Minibinder variants against ribonuclease VapC

The target was the archaeal ribonuclease VapC.

Target sequence: MTEHYYFDTSIWIDIYDKRGYHGEAAKKLMEKIIMGDHLILYSDIIILELKKLDFSEQEILALFKIAKPDHMRRVHTSKEHIEQARKLAKERDVPLGDALHALLTRENDAQLVSRDRDFEKLKDITITKKPEDLL

Starting minibinder sequence: QQLLSLDLDFDDFIDFVVENYKKMVREWYEENGDDKDADKAERDIWDFVLEIFFDLFYDLLEQ

All structures and binding effects described here were predicted by computation, and none was measured.

1. As a result of W to D at position 46 and D to Q at position 59, both in helix 3, predicted affinity fell sharply from that of the starting design. Binder W46 had rested against target L48, E49 and K52, while binder D59 only grazed target K79. The variant could not be placed reliably on the target. Trading a large ring for a short acid beside target E49 was the likelier cause, and the starting design remained the current lead.

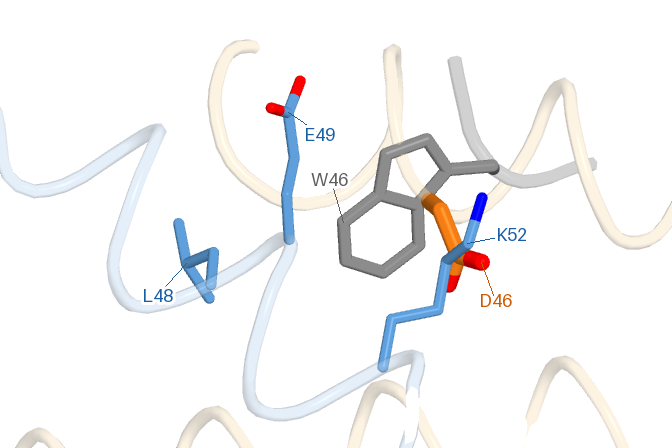
W to D at position 46 with target L48, E49 and K52, showing the old side chain in gray, the new one in orange and target residues in blue. Here and below, any dashes link polar atoms that lie close in one sampled model; the discussion ignores those that don't recur across predictions.

2. Incorporating W to F at position 46 and E to A at position 62 left predicted affinity about the same. Binder F46 kept all three of the tryptophan's partners, suggesting that a smaller aromatic ring sufficed. At the end of helix 3, alanine removed both a salt bridge to target R74 and a like-charge approach to target D44, effects that may have cancelled. Binder V18 also lost contact with target K52. Neither replacement was kept.

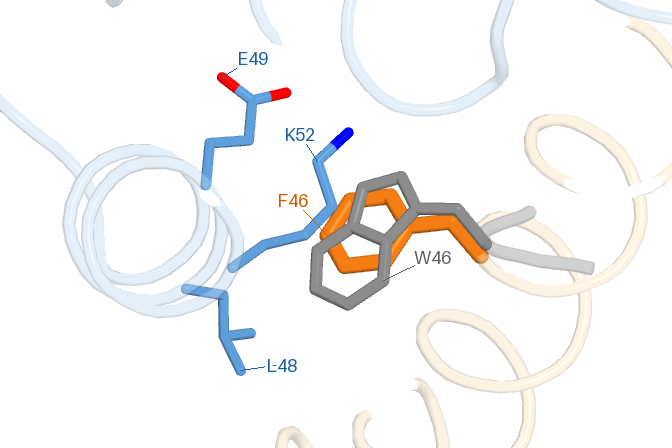
W to F at position 46, with target L48, E49 and K52.

3. E to Q at position 51 and F to R at position 54 were assessed together, and the predicted verdict was a large loss. In helix 3, binder E51 had formed a salt bridge with target R86, and binder F54 had nestled against target I45, T77 and I82. No dependable binding mode emerged, and the pair was dropped. Either neutralizing the acid or putting a charge on a mostly nonpolar patch could have been responsible.

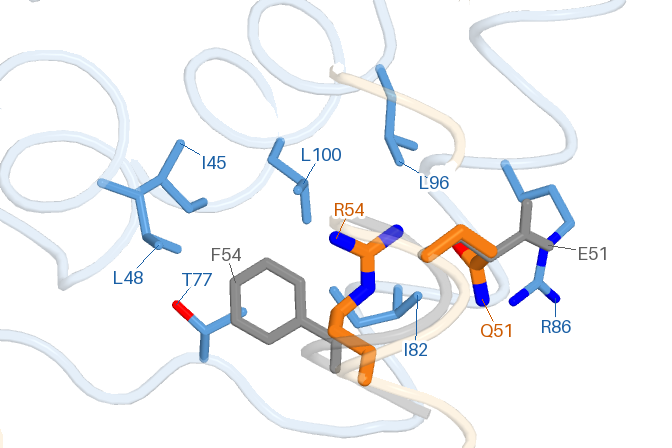
F to R at position 54 and E to Q at position 51, with target I45, T77, I82 and R86.

4. The effect of R to S at position 43 and F to L at position 54 on predicted binding was strongly negative. The variant's placement was uncertain, and it was discarded. Serine was probably too short to reproduce the contact of binder R43 with target P95. Leucine, although hydrophobic, may have covered target I45, T77 and I82 less fully than the ring had.

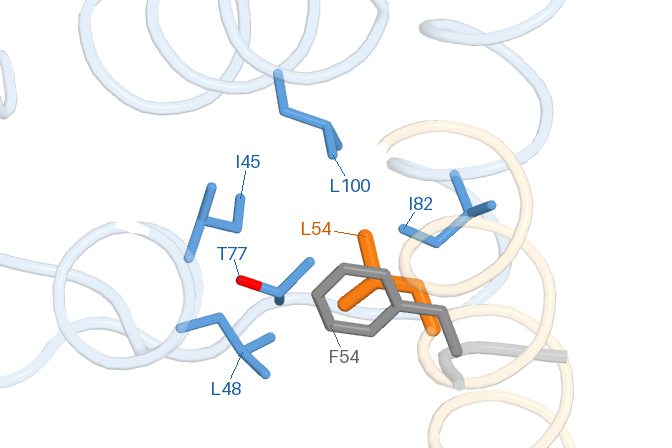
F to L at position 54, with target I45, L48, T77, I82 and L100.

5. Taken together, V to A at position 17 and E to R at position 51 amounted to a major downgrade in modelled binding. No reliable complex was obtained, and the current lead stood. Alanine shortened a helix 2 side chain that had touched target L48, while arginine put a positive charge where an acid had paired with target R86. Lost packing and repulsion were both plausible causes.

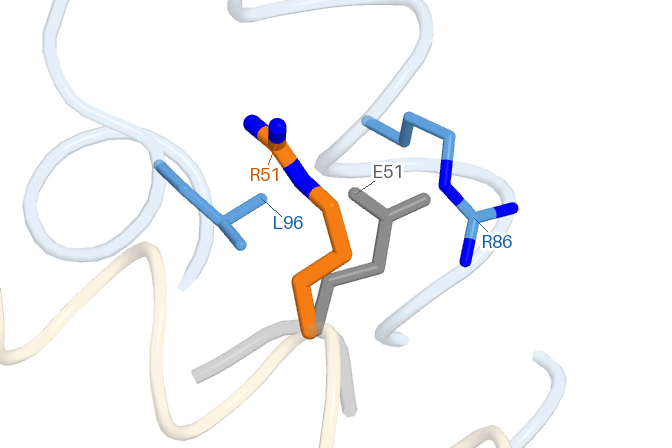
E to R at position 51, with target R86 and L96.

6. The variant with I to F at position 14 and F to E at position 53 was flagged as probably far looser than the current lead in the prediction. Binder I14 in helix 2 and F53 in helix 3 had both leaned on target L48, with the isoleucine also reaching target K51. The variant had no trustworthy orientation and was set aside. A carboxylate probably suited the leucine poorly, and the new ring may have added crowding.

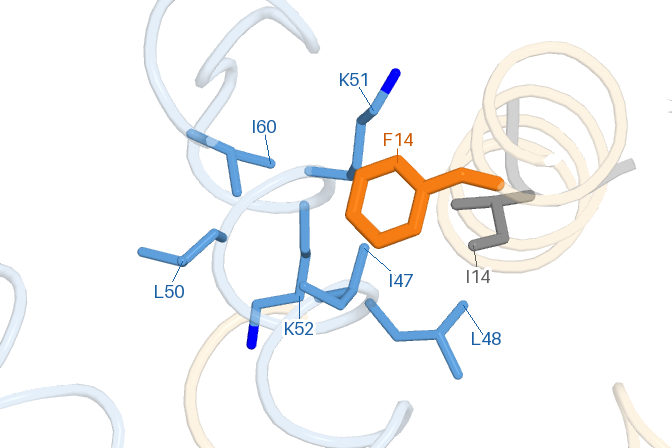
I to F at position 14, with target I47, L48, K51 and K52.

7. As a result of I to K at position 14 and F to Y at position 57, predicted affinity increased. Binder K14 kept the contacts with target L48 and K51, added target I47 and formed a salt bridge with target D44. Lysine's long hydrocarbon stem and charged tip seemed suited to this mixed surface. Binder Y57 brushed target D44, H76 and T77, whereas the phenylalanine had made no lasting contact. Binder Y58 gained hydrogen bonds to the backbone of target S78 and K79, while binder F10 and D55 lost their links to target D44 and R86, respectively. This variant became the current lead.

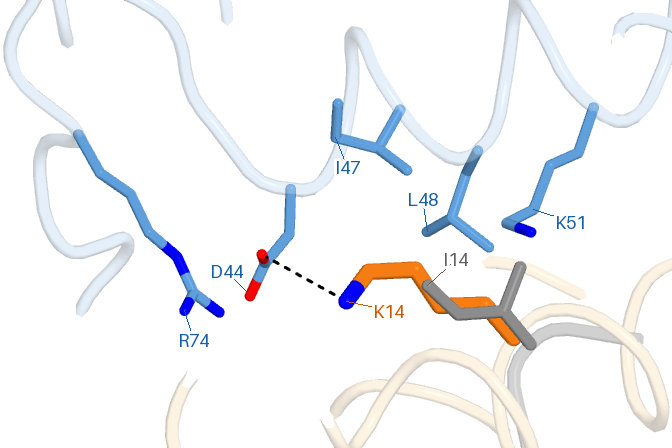
I to K at position 14, with target D44, I47, L48 and K51.

8. Incorporating D to N at position 7 and Y to M at position 21 greatly reduced predicted affinity. Binder D7, in a loop, had only skimmed target R74, while binder Y21 in helix 2 had lain against target K52. The variant could not be positioned with confidence and was dropped. Flexible methionine may have supported the lysine less well than a flat ring, though the lost charge could also have mattered.

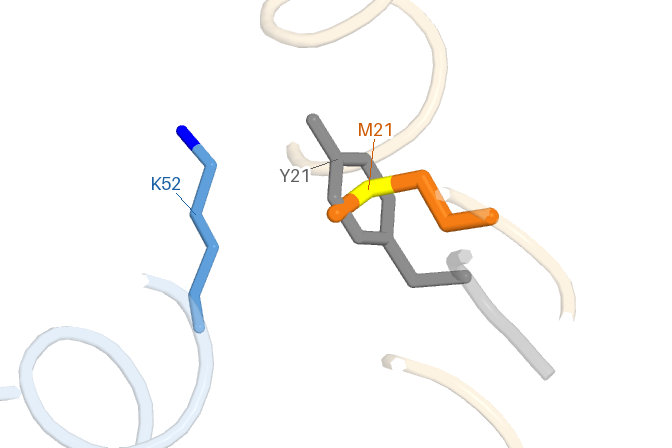
Y to M at position 21, with target K52.

9. K to R at position 40 and L to I at position 60, both in helix 3, were assessed, and the predicted verdict was a gain. Binder K40 had lacked a stable partner, but the arginine formed a salt bridge with target D93, perhaps through its longer reach and broader charged group. Position 60 made no persistent target contact before or after. Both replacements entered the current lead.

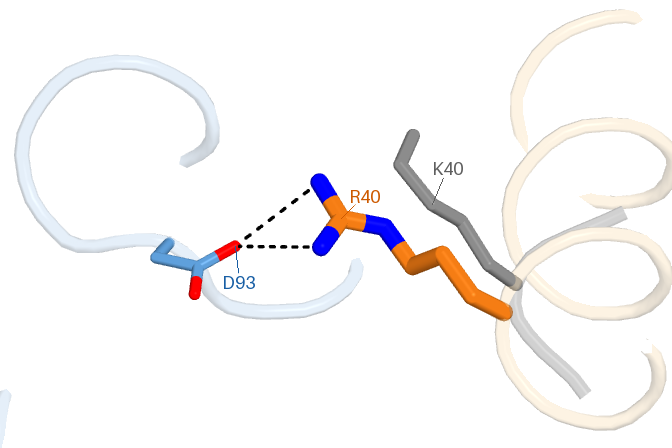
K to R at position 40, with target D93.

10. The effect of K to R at position 22 and R to K at position 40 on computed binding was negative. Binder R22 in helix 2 preserved the salt bridge with target D54 and added a hydrogen bond to the backbone of target K51, and binder Y58 picked up target I82. However, the bridge from position 40 to target D93 disappeared. Together with the previous variant, this suggested that arginine mattered there. The current lead was retained.

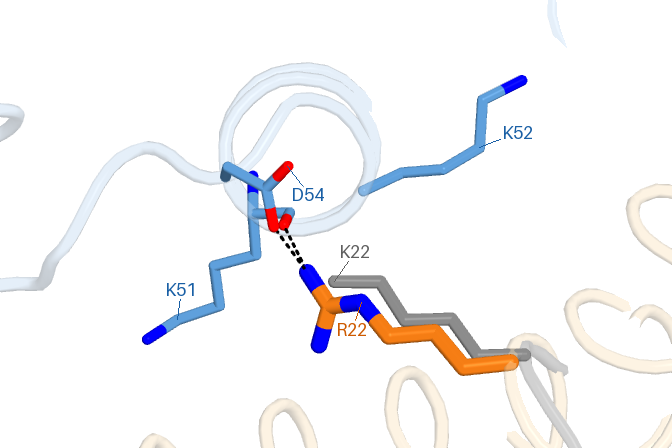
K to R at position 22, with target K51, K52 and D54.

11. Y to F at position 57 and Y to R at position 58, late in helix 3, amounted to a severe downgrade in predicted binding. Binder Y58 had hydrogen-bonded to the backbone of target T77 and S78 and pressed against target S78 and K79. Arginine lost these contacts and sat near target K79, probably repelling it. Position 57 lost its faint contacts with target D44 and R74, and the binder shifted. Neither replacement was kept.

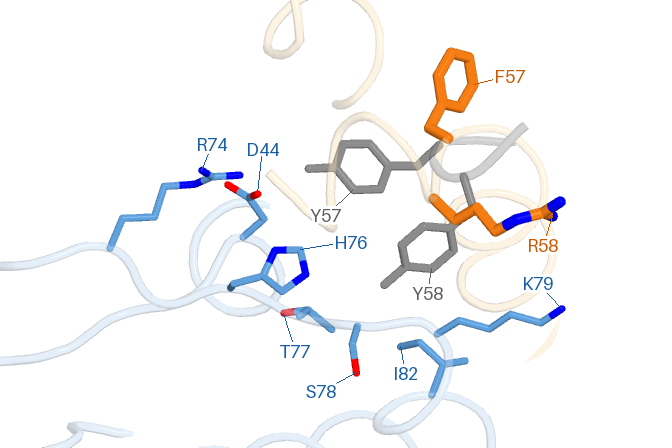
Y to R at position 58 and Y to F at position 57, with target D44, R74, T77, S78 and K79.

12. The variant with F to Y at position 53 and Y to F at position 58 was flagged in the prediction as probably looser than the current lead. Binder Y53 still touched target L48 and added a hydrogen bond to target D44. Binder F58 gave up the backbone hydrogen bonds but lay against target T77, S78, K79 and I82. The binder moved, bringing its Q1 against target L61 and its L3 against target E57 and I60, while its K14 lost target D44 and I47. The new hydroxyl may have displaced that lysine from its salt bridge. The variant was not adopted.

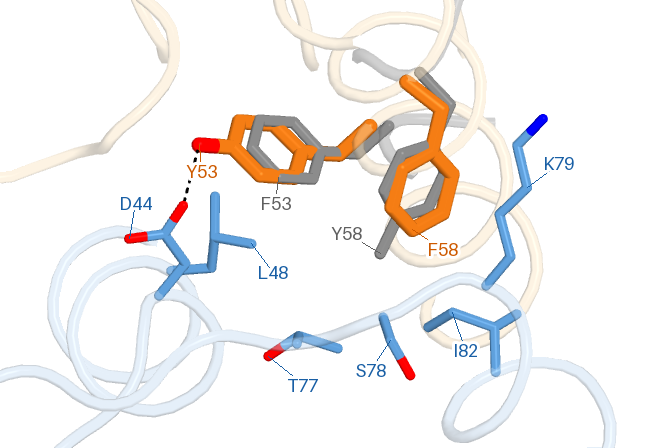
Y to F at position 58 and F to Y at position 53, with target D44, L48, T77, S78, K79 and I82.

13. As a result of E to F at position 51 and Y to L at position 58, expected affinity dropped steeply. No convincing arrangement was found, and the current lead stood. Phenylalanine could not replace the salt bridge to target R86, and leucine offered neither a ring nor a hydroxyl to the target's T77 to K79 stretch. Either loss might have explained the result.

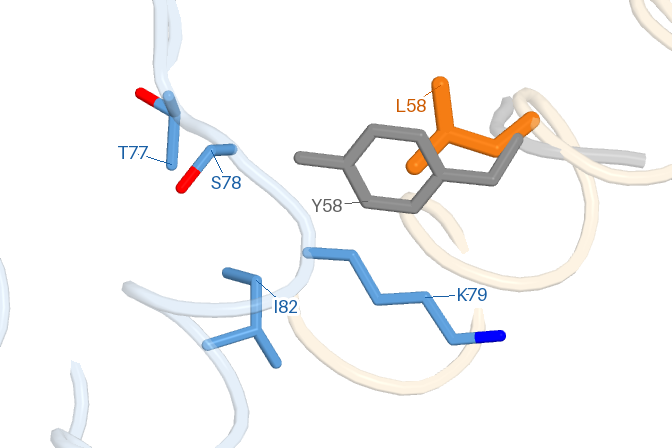
Y to L at position 58, with target T77, S78, K79 and I82.

14. Incorporating Y to P at position 21 and D to T at position 47 sharply reduced modelled affinity. The bound geometry was unresolved, and the pair was discarded. Proline removed the ring beside target K52 and probably disturbed helix 2. Binder D47 in helix 3 had touched target P95 and L96 and hydrogen-bonded to the latter's backbone, a fit that branched threonine may not have matched.

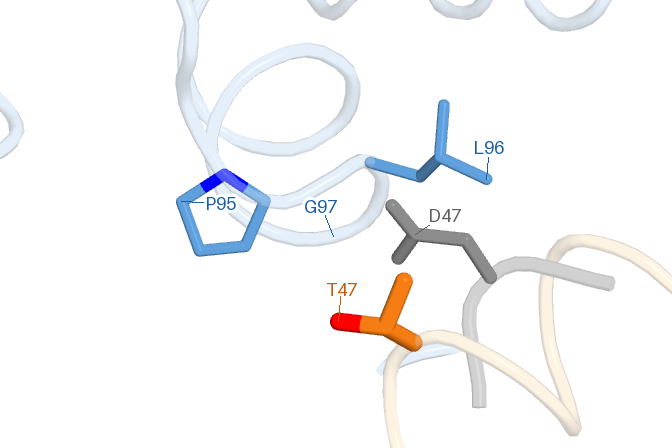
D to T at position 47, with target P95, L96 and G97.

15. D to E at position 11 and Y to F at position 58 were assessed, and the predicted verdict was a gain. In helix 2, binder D11 had lacked a lasting contact. The longer glutamate formed a salt bridge with target K51 and touched target E57 despite their like charges. Binder F58 again traded backbone hydrogen bonds for contact across target T77, S78, K79 and I82. The contrast with variant 12 suggested that the accompanying replacement decided the outcome, leaving the phenylalanine's own contribution unclear. This variant became the current lead.

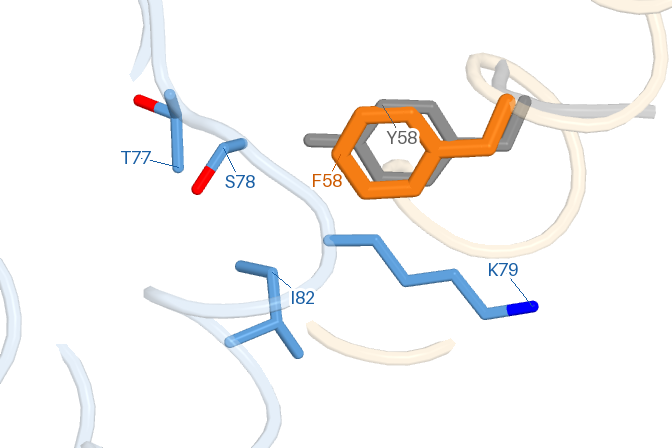
Y to F at position 58, with target T77, S78, K79 and I82.

16. The effect of D to N at position 15 and D to P at position 39 on predicted binding was roughly neutral. In helix 2, binder N15 made a hydrogen bond to target K51 in place of the salt bridge, perhaps tolerated because binder E11 also paired with that lysine. Position 39 in helix 3 had no regular target partner either way, and binder Y57 gained a hydrogen bond to target R74. Neither replacement was carried forward.

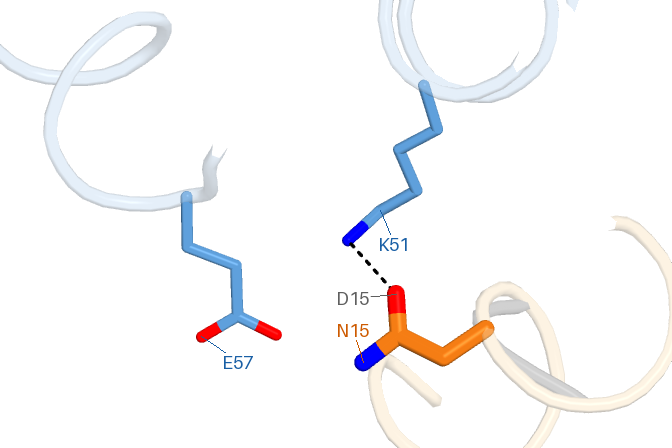
D to N at position 15, with target K51 and E57.

The best design was variant 15, predicted to bind far better than the start, with a confidently modelled interface. It differed from the start at binder E11, K14, R40, Y57, F58 and I60.

Final sequence: QQLLSLDLDFEDFKDFVVENYKKMVREWYEENGDDKDADRAERDIWDFVLEIFFDLYFDILEQ

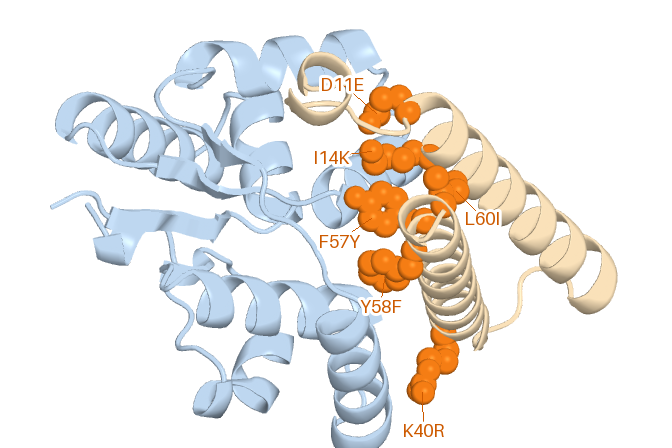
The final complex, with the target in pale blue, the binder in pale orange and side chains that differ from the start as orange spheres.

The predictions favored a hydrophobic center, with binder W46, L50 and F53 around target L48, and phenylalanine also tolerated at position 46. They favored aromatic rings at binder position 54 against target I45, T77 and I82, at position 58 along target T77 to K79, and at position 21 against target K52.

Around that center they favored complementary charges. Binder K14 paired with target D44, binder E11 and D15 with target K51, binder K22 with target D54, binder R40 and R43 with target D93, and binder E51 with target R86. Binder D47 supplied a hydrogen bond to the backbone of target L96.

Because replacements came in pairs, individual liabilities remained inferences. The predictions disfavored variants that put charges at binder positions 46, 53, 54 or 58, exchanged the rings at 21, 54 or 58 for nonaromatic side chains, removed the acid at 47 or 51, or added a hydroxyl at 53.